# Editing a nanobody against a YlqD family protein

The target is a YlqD family protein from Bacillota, possibly a single domain of it: MTLHNCSEIEAELEELRREIEVVTELSKKTIYENARIPVSQYEWSERNNSYLERHHKAMARVAELEILKRERQNKSMMLETFIKGIGTRPLIMEEFEDKLWAVAVETVKVMQDGRLMFRFKDGTEIEGSL

The starting nanobody, numbered sequentially rather than by an antibody scheme: DVQLQESGGGSVQAGGSLTLSCTASGLISDNNANGWYRQAPGKERELIATIIDEDLIVYKDSVQGRFIITRDNTGDNTKSTVTLQMNRLKPEDTAVYYCNTKDFDTFRQTWGQGTRVTVSS

Predicted starting complex, target first:
């Protein structure tokens, strides 16, 4: 069983890290240039406020994604333990439902192509493939 | 938070020297810019010297060759001192001098309260 978890989150995090690097370099360049060739206070303030806003927005999104990533990783680890625990032994339906509740999974859906969708009580969905 | 304390201001006659110090406490980042700004009466605040990432020192043309900015780290990351040595002072250098630090990891910017420098003819 392979659980598909965080690839889109990782891609967005990489783009945000690049954005933070770009904004940081622009801010440093603005400071360097202003020491040698001053710009008007309005232009300087607008540039610095723009960079601050871009940096703040990117950092806030990184923080949000890091939380989401950790939550998905925790759920994937609980599912991995659950899957190992059911092994190959026969289970009755009641026992299977009790084990799903222990890991906070509300439902498991089998898709037409054989993929599994695990829906958690908080609405989170994690897809697995064999 | 970072706290900045400037010291070293005062009055001197033209041609004299002063040394300004800015001590930052709570500063733990090496990815920063530390600068000195000044504001003369009736004028806008202007950047006069800065150290960016410890590799790049830039001076305003009117102070280049007279002012020297240096950073002295005390070997632990809780304090940093940035010094502005001002030589051959002119009456035009009369201003309130402000220390500034910008942390590029958090994008926080901190200003000191300012220290007055008066240069008499």
């Amino acid at each position: 069983m392979t659980l598909h978890n965080c690839s889109e989150i990782e891609a967005e995090l990489e783009e945000l890290r690049r954005e933070i690097e770009v904004v940081t370099e622009l801010s440093k360049k603005t400071i360097y240039e202003n020491a040698r060739i001053p710009v008007s206070q309005y232009e300087w303030s607008e540039r610095n406020n723009s960079y601050l806003e871009r940096h703040h927005k990117a950092m806030a999104r990184v923080a949000e994604l890091e939380i989401l990533k950790r939550e998905r990783q925790n759920k994937s680890m609980m599912l991995e333990t659950f899957i190992k625990g059911i092994g190959t032994r026969p289970l009755i339906m009641e026992e299977f439902e009790d084990k799903l509740w222990a890991v906070a999974v509300e439902t498991v859906k089998v898709m037409q192509d054989g993929r599994l969708m695990f829906r958690f009580k908080d609405g989170t969905e994690i897809e697995g493939s064999l | 938070d970072v706290q900045l304390q400037e010291s070293g201001g005062g009055s001197v006659q033209a041609g004299g020297s002063l040394t300004l110090s800015c001590t930052a406490s709570g500063l733990i980042s090496d990815n920063n810019a530390n600068g000195w700004y000044r504001q003369a009466p009736g004028k806008e605040r202007e950047l006069i010297a800065t150290i960016i990432d410890e590799d790049l020192i830039v001076y305003k043309d009117s102070v280049q060759g007279r002012f020297i900015i240096t950073r002295d780290n005390t070997g632990d990351n809780t304090k940093s001192t940035v010094t502005l040595q001002m030589n051959r002072l002119k009456p035009e250098d009369t201003a309130v001098y402000y220390c500034n630090t910008k942390d590029f990891d958090t994008f926080r910017q901190t200003w000191g309260q300012g220290t007055r420098v008066t240069v008499s003819s």

All structures here are models, and every effect on binding is a prediction drawn from them, not a measurement.

## Phe107 and the target's helices

Trial 1 makes two edits to the binder, p.Tyr59Phe and p.Phe107Tyr. Tyr59, in CDR2, only grazes the target's Ala35 and Arg36, while Phe107, in CDR3, nestles against the target's Val23, Thr24, Ser27, Tyr51, Leu52 and His55. The variant ranks far worse than the starting design, our first incumbent. It has no dependable pose to inspect. One ring loses a hydroxyl and the other gains one, and either could be responsible.

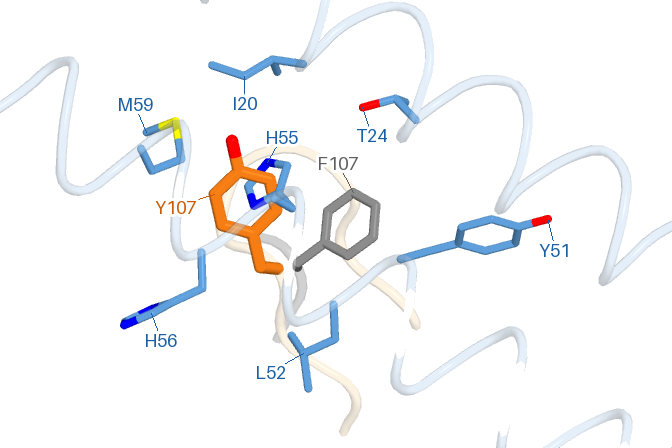
The p.Phe107Tyr variant laid onto the earlier pose near target Thr24, Tyr51, Leu52 and His55, with the old side chain gray, the new one orange and target residues blue. In every panel, a dashed line is a polar contact in that particular model; some don't hold up in repeat predictions, and the text doesn't count them.

Trial 2 pairs p.Phe107Tyr with p.Asn31Gln, lengthening a CDR1 side chain that hydrogen-bonds to target Lys28. This design also underperforms badly in silico, and its placement is again uncertain. Suspicion falls on the shared tyrosine, since burying a hydroxyl without a partner is costly, though that edit is never tested alone.

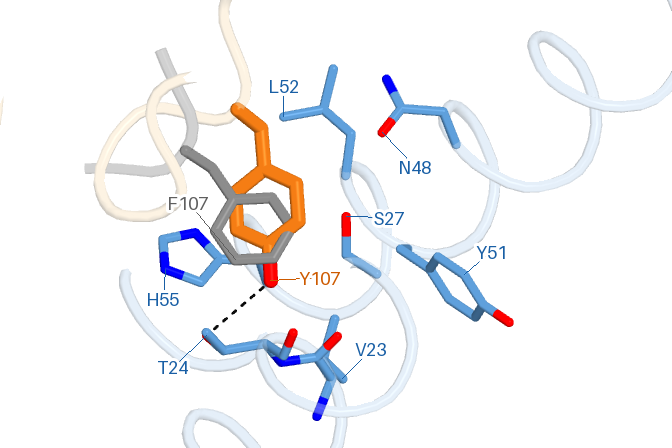
The p.Phe107Tyr edit among target Val23, Thr24, Ser27, Tyr51, Leu52 and His55.

## Around the target's Ile31

Trial 3 rewrites CDR2 with p.Thr50Asn, p.Ile52Arg and p.Leu56Phe. Thr50 brushes target Ile31, Ile52 lies against target Lys28, Ile31 and Tyr32, and Leu56 rests on that same tyrosine. The variant ranks about level with the incumbent, which stays.

The nanobody, however, now docks differently. Its Arg52 forms a salt bridge with target Glu19 while sitting near the like-charged target Arg54. Its Phe56 meets target Val22 and Leu26, and its Asn50 skims target Glu15. The tie therefore says little about how these residues would suit the original site.

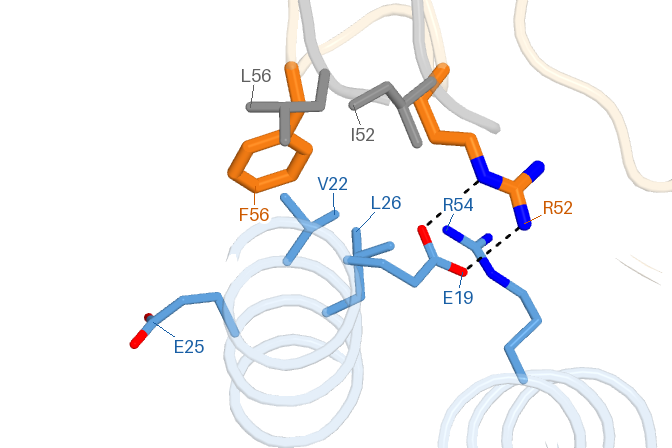
The p.Ile52Arg and p.Leu56Phe edits, with the old binder laid onto the new pose, near target Glu19, Val22, Leu26 and Arg54.

Trial 4 turns to CDR3 with p.Lys102Phe and p.Arg108Lys. Lys102 hydrogen-bonds to target Ser27, and Arg108 has no lasting contact. The pair is predicted to boost binding, and both edits enter the new incumbent. Phe102 gives up the hydrogen bond and settles against target Ile31, while Lys108 stays out of contact. Covering a hydrophobic side chain with a ring, instead of bringing a charge near it, is the likeliest source of the gain, although the edits are not separated.

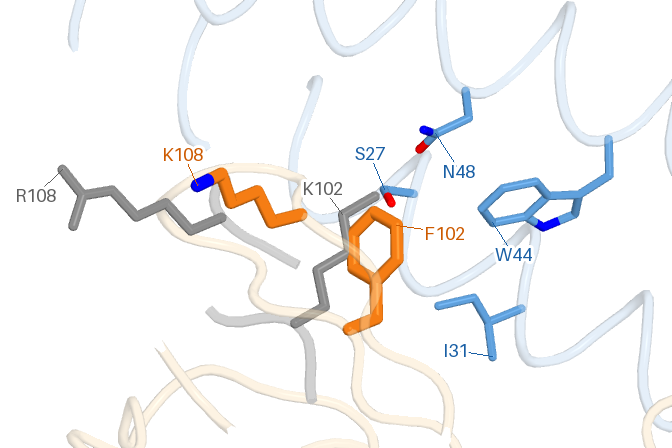
The p.Lys102Phe and p.Arg108Lys edits, with target Ser27, Ile31, Trp44 and Asn48.

Trial 5 tries p.Ile52Phe and p.Leu56Ile, replacing the CDR2 residues that flank target Tyr32. Ile52 also reaches target Lys28 and Ile31. The result is expected to be a weaker binder, and the incumbent holds. Phe52 keeps only Lys28, and Ile56 makes no steady contact. The binder also loses Asn31's hydrogen bond to target Lys28 and Val58's contact with target Arg36. Both new residues are hydrophobic, so the trouble is probably shape: a bulky ring may nudge the loop off the helix.

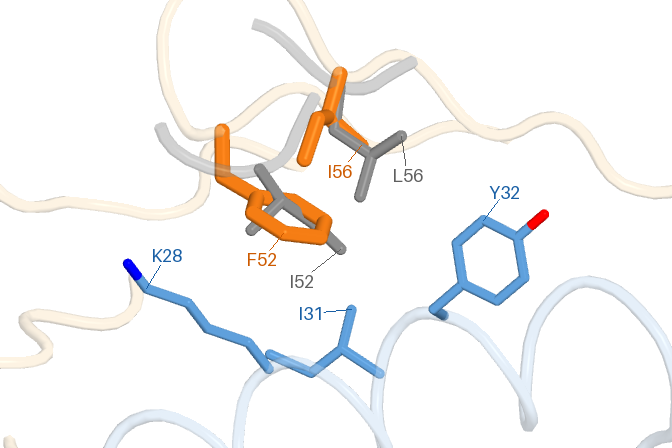
The p.Ile52Phe and p.Leu56Ile edits beside target Lys28, Ile31 and Tyr32.

## Near the target's His55 and Lys28

Trial 6 introduces p.Asp105Glu and p.Thr106Asp in CDR3. Asp105 lightly touches target His55, and Thr106 has no regular partner. Predicted affinity is essentially unchanged, and neither edit is kept. Glu105 still only brushes the histidine, and Asp106 grazes both it and target Leu52. These positions seem peripheral enough to accommodate an extra negative charge without profiting from it.

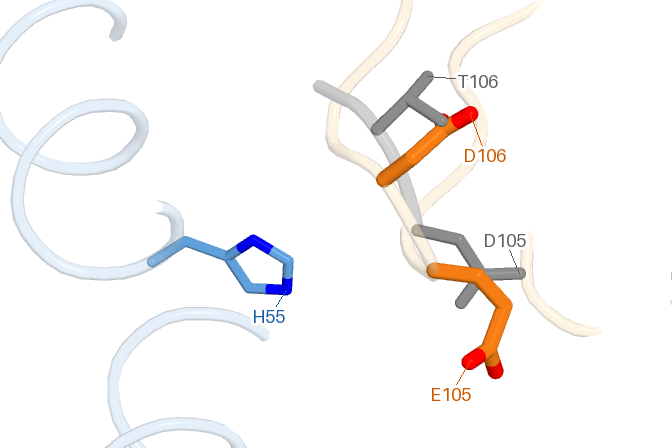
The p.Asp105Glu and p.Thr106Asp edits near target His55.

Trial 7 combines p.Asp53Met and p.Tyr59Leu in CDR2. Asp53 forms a salt bridge with target Lys28, whereas Tyr59 has just its faint contact with target Ala35 and Arg36. The edits are expected to reduce affinity sharply, and no reliable complex emerges. Methionine cannot pair with lysine's positive charge, which makes the lost salt bridge a plausible cause, though Leu59 may contribute.

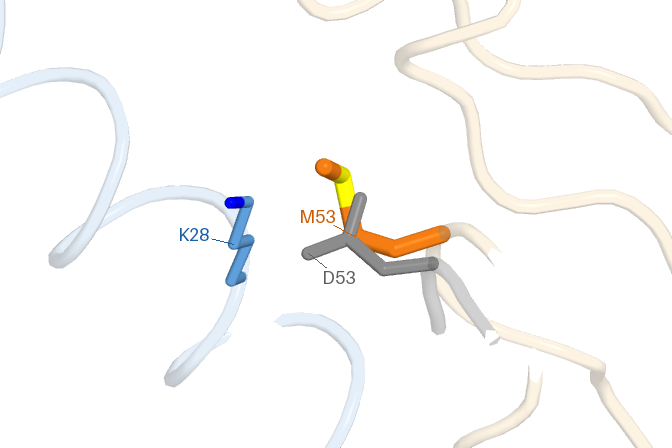
The p.Asp53Met edit beside target Lys28.

## The CDR3 rings and their surroundings

Trial 8 brings together p.Ala33Pro, p.Phe102Met and p.Phe107Leu. Ala33, in CDR1, skims target Ile31, Phe102 leans on it, and Phe107 fills its site by target Val23, Ser27, Tyr51, Leu52 and His55. The design ranks far below the incumbent, with no trustworthy pose. Methionine and leucine preserve greasiness but lack a ring's broad, flat face, and proline restricts the backbone. Any of these could be to blame.

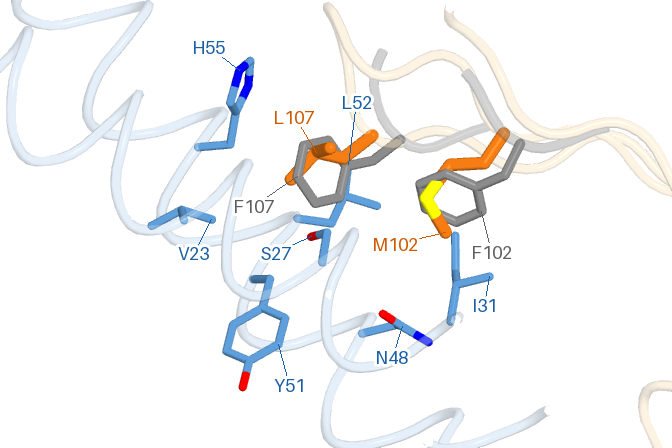
The p.Phe107Leu and p.Phe102Met edits, with target Val23, Ser27, Ile31, Tyr51, Leu52 and His55.

Trial 9 tests p.Val58Leu, p.Tyr59Trp and p.Phe104Ile. Val58 sits against target Tyr32, Ala35 and Arg36, with Tyr59 at the fringe of that patch. Phe104 spans target Thr24, Ser27, Lys28 and Ile31. Binding is predicted to diminish greatly, and the model cannot place the nanobody with confidence. The larger CDR2 residues may crowd the helix, while isoleucine may cover too little of the surface under Phe104.

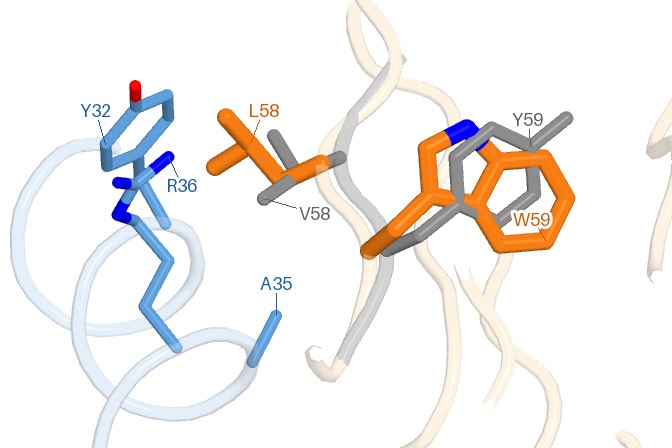
The p.Val58Leu and p.Tyr59Trp edits laid onto the earlier pose, by target Tyr32, Ala35 and Arg36.

Trial 10 applies p.Thr50Leu, p.Phe104Gln and p.Asp105Ser. Beside Phe104's broad footprint, the other contacts are slight: Thr50 with target Ile31 and Ala35, and Asp105 with target His55. The variant underperforms by a wide margin in silico and finds no convincing pose. Putting a polar amide where a ring covered target Ile31 is a likely cost, but the other edits cannot be cleared.

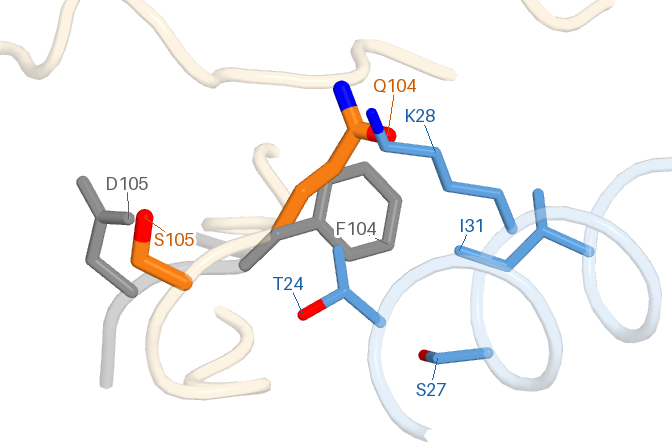
The p.Phe104Gln and p.Asp105Ser edits laid onto the earlier pose, by target Thr24, Ser27, Lys28 and Ile31.

Trial 11 consists of p.Ala33Pro, p.Leu56Pro and p.Phe104Tyr. Ala33 is at the edge of target Ile31, Leu56 rests on target Tyr32, and Phe104 covers the helix from target Thr24 to Ile31. This is expected to be a much weaker binder, and its docking is unresolved. Tyrosine preserves the ring but adds a hydroxyl that may not fit. The prolines could also distort their loops, so the cause stays open.

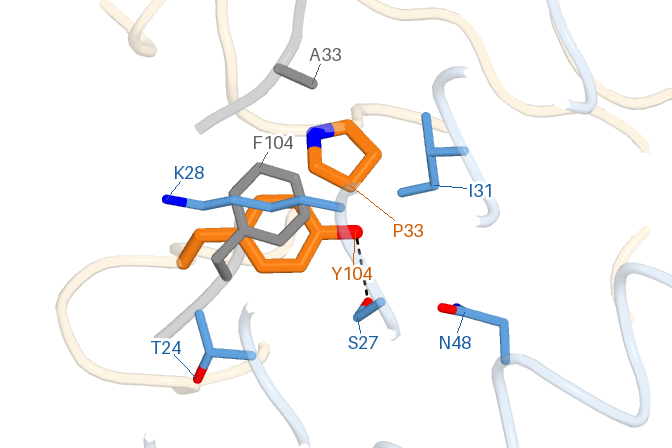
The p.Phe104Tyr and p.Ala33Pro edits, with target Thr24, Ser27, Lys28, Ile31 and Asn48.

## The helix from the target's Ile31 to Arg36

Trial 12 trims CDR2 with p.Leu56Thr and p.Val58Gly. Both old residues contact target Tyr32, and Val58 also meets target Ala35 and Arg36. The variant outperforms the incumbent in silico and replaces it, carrying both edits forward.

Thr56 maintains the contact with the tyrosine, while Gly58 only skims valine's former partners. The gains appear elsewhere: binder Thr50 now presses against target Ile31 and Ala35, and framework Lys60 hydrogen-bonds to the backbone of target Asn34. Removing bulk may let this face of the nanobody settle closer to the helix. A residue can make contacts of its own and still keep its neighbors from making theirs.

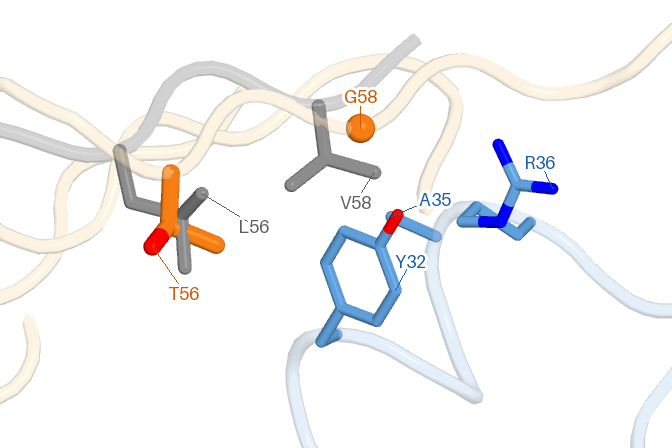
The p.Val58Gly and p.Leu56Thr edits beside target Tyr32, Ala35 and Arg36.

Trial 13 makes p.Thr50Pro and p.Phe102Leu. Thr50 lies on target Ile31 and Ala35, and Phe102 by now touches target Asn48 as well as Ile31. The design ranks far worse.

Pro50 retains threonine's partners, and binder Leu47 gains contact with target Ile31, but Leu102 merely grazes target Ser27, Ile31 and Asn48. Binder Lys60 loses its hydrogen bonds to the backbone of target Asn34 and Ile37, and Phe104 loses touch with target Ser27. Leucine seems too small to stand in for the ring, and proline may disturb the strand leading into CDR2.

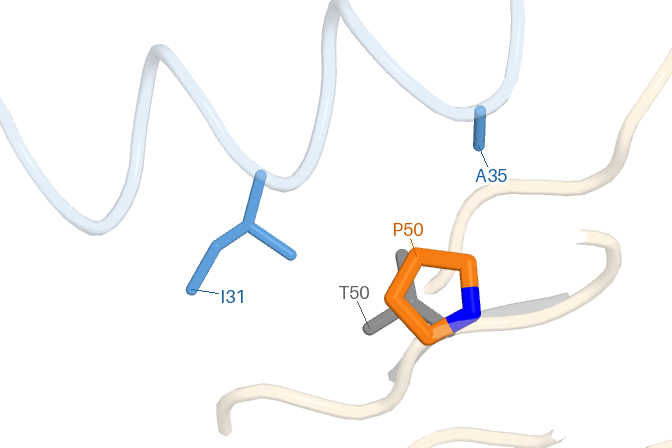
The p.Thr50Pro edit next to target Ile31 and Ala35.

Trial 14 joins p.Phe102Leu to p.Asn32Pro, at a CDR1 position with no steady target contact. Again, a large drop in affinity is expected. Pro32 stays off the target and Leu102 only brushes target Ser27 and Ile31, although binder Asp53 gains some packing against target Lys28. The recurring loose fit suggests that position 102 needs the ring's reach, with the caveat that each leucine variant also carries a proline.

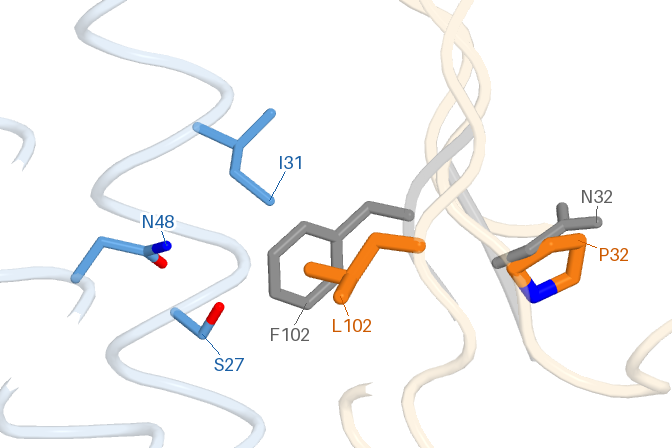
The p.Phe102Leu and p.Asn32Pro edits, with target Ser27, Ile31 and Asn48.

Trial 15 tries p.Ile57Leu and p.Asp105Gln, whose original residues make glancing contact with target Tyr32 and His55, respectively. The variant ranks about the same, so the incumbent remains. Both light contacts persist. Binder Asp53 gains packing against target Lys28, while Asn31 loses its hydrogen bond to that lysine. Position 105 apparently does not need its negative charge.

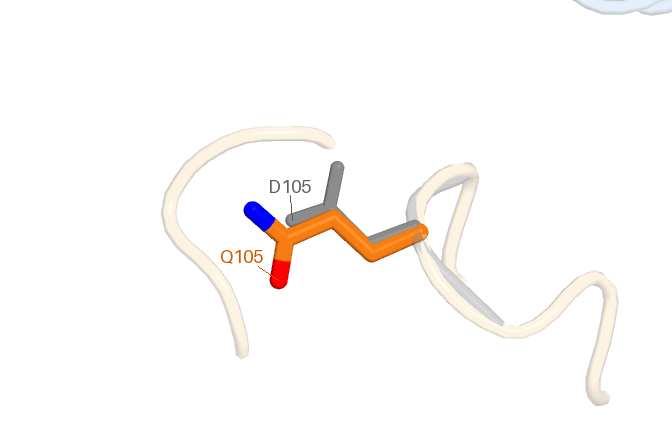
The p.Asp105Gln edit, with no target residue close enough to draw.

## CDR1 and its neighbors

Trial 16 changes binder residues that have no steady contact with the target: p.Asn32Ser and p.Asn34Asp in CDR1, and p.Asp55Arg in CDR2. Together they are expected to enhance affinity, and all become part of the incumbent.

None of the new side chains holds on to the target either. Binder Ala33 now sits against target Ile31 and Asp53 against target Lys28, while Thr50 and Ile52 lose their packing on Ile31. The contacts do not explain the gain. A shift in loop shape or charge distribution is possible, but no single edit can be credited.

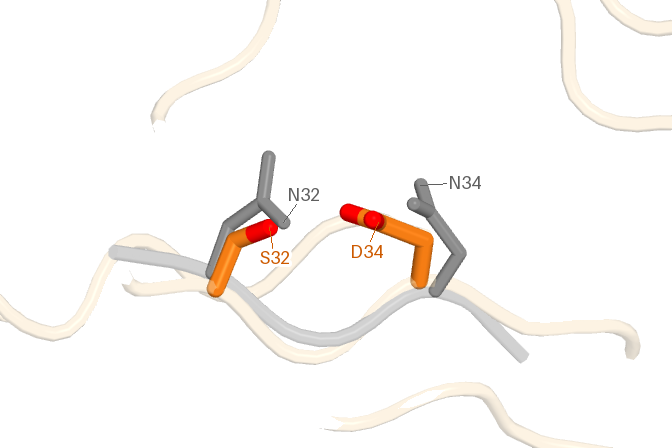
The p.Asn32Ser and p.Asn34Asp edits, with no target residue near enough to show.

Trial 17 pairs p.Asn31Tyr with p.Tyr59Asn. Binder Asn31 hydrogen-bonds to target Lys28, and Tyr59 still skims target Ala35 and Arg36. Binding is predicted to stay about the same, and the edits are left behind. Tyr31 keeps the hydrogen bond and adds packing against target Thr24 and Lys28. Asn59 touches as lightly as tyrosine did, and binder Lys60 gains contact with target Ile37. The additions may be worth little, or the edits may offset each other.

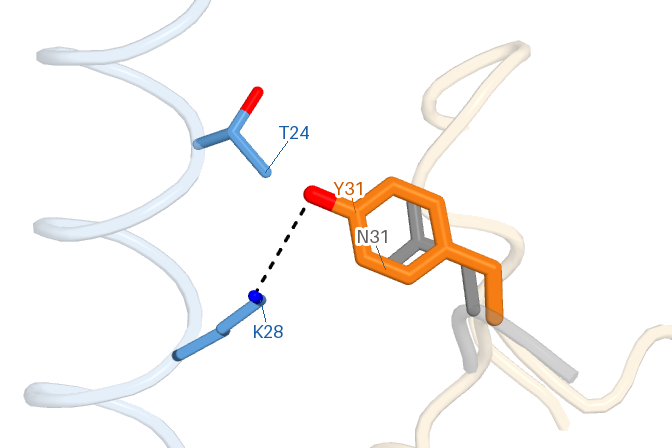
The p.Asn31Tyr edit beside target Thr24 and Lys28.

Trial 18 tests p.Ala33Trp and p.Phe104Tyr. Both old residues rest on target Ile31, and Phe104 also covers target Thr24, Ser27 and Lys28. The variant underperforms heavily in silico and yields no credible pose. Tryptophan probably overfills the space that alanine occupies, and the hydroxyl at position 104 is again suspect.

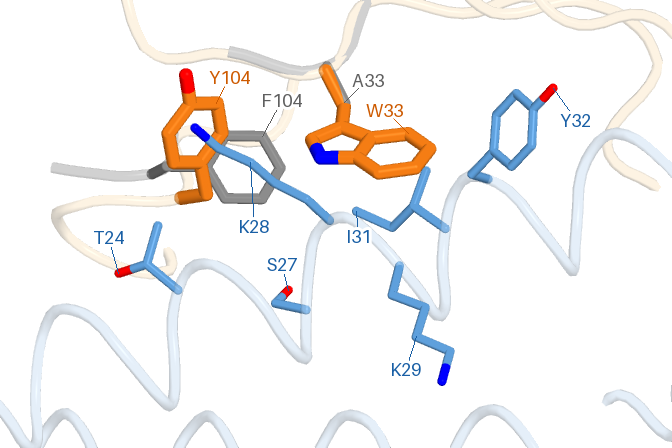
The p.Phe104Tyr and p.Ala33Trp edits laid onto the earlier pose, near target Thr24, Ser27, Lys28, Ile31 and Tyr32.

## The whole interface

The best design overall comes from trial 16. It carries p.Asn32Ser, p.Asn34Asp, p.Asp55Arg, p.Leu56Thr, p.Val58Gly, p.Lys102Phe and p.Arg108Lys, ranks far better than the start, and has a confidently predicted interface.

Its sequence is: DVQLQESGGGSVQAGGSLTLSCTASGLISDNSADGWYRQAPGKERELIATIIDERTIGYKDSVQGRFIITRDNTGDNTKSTVTLQMNRLKPEDTAVYYCNTFDFDTFKQTWGQGTRVTVSS

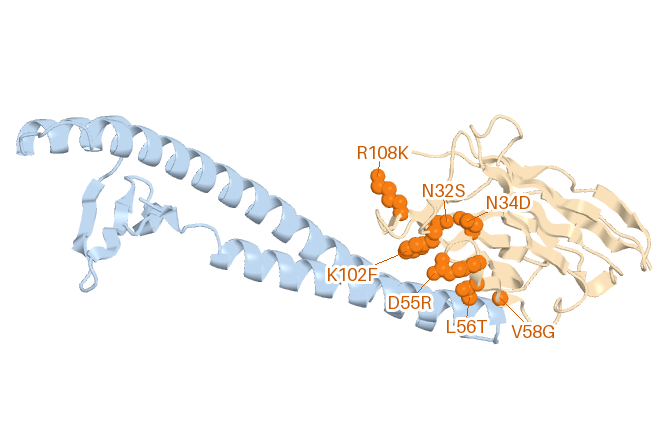
The final complex, with the target pale blue, the binder pale orange and side chains that differ from the start as orange spheres.

For this target, the predictions favor a row of phenylalanines in CDR3. Phe102 covers target Ile31, Phe104 spans the helix from target Thr24 to Ile31, and Phe107 fits among target Val23, Thr24, Ser27, Tyr51, Leu52 and His55. Every variant that replaces one of these rings ranks far worse, although each also carries other edits.

Around target Lys28, the models favor an acid at binder position 53, a hydrogen-bonding side chain at 31 and isoleucine at 52. Along the rest of that helix they favor small binder residues: Ala33, Thr50, Thr56 and Gly58. These appear to leave room for framework Lys60 to hydrogen-bond with the target backbone at Asn34, Ala35 and Ile37. Framework Leu47 adds contact with target Asn34 and Ala35, and Glu44 with target Gln41.

Binder positions 57, 105 and 106 look more forgiving. The changes to avoid, on these predictions, are hydroxyls on the rings at 104 and 107, aliphatic or polar substitutes for the phenylalanines, loss of the salt bridge to target Lys28, extra bulk at binder positions 33 and 58, and prolines in CDR1 or CDR2.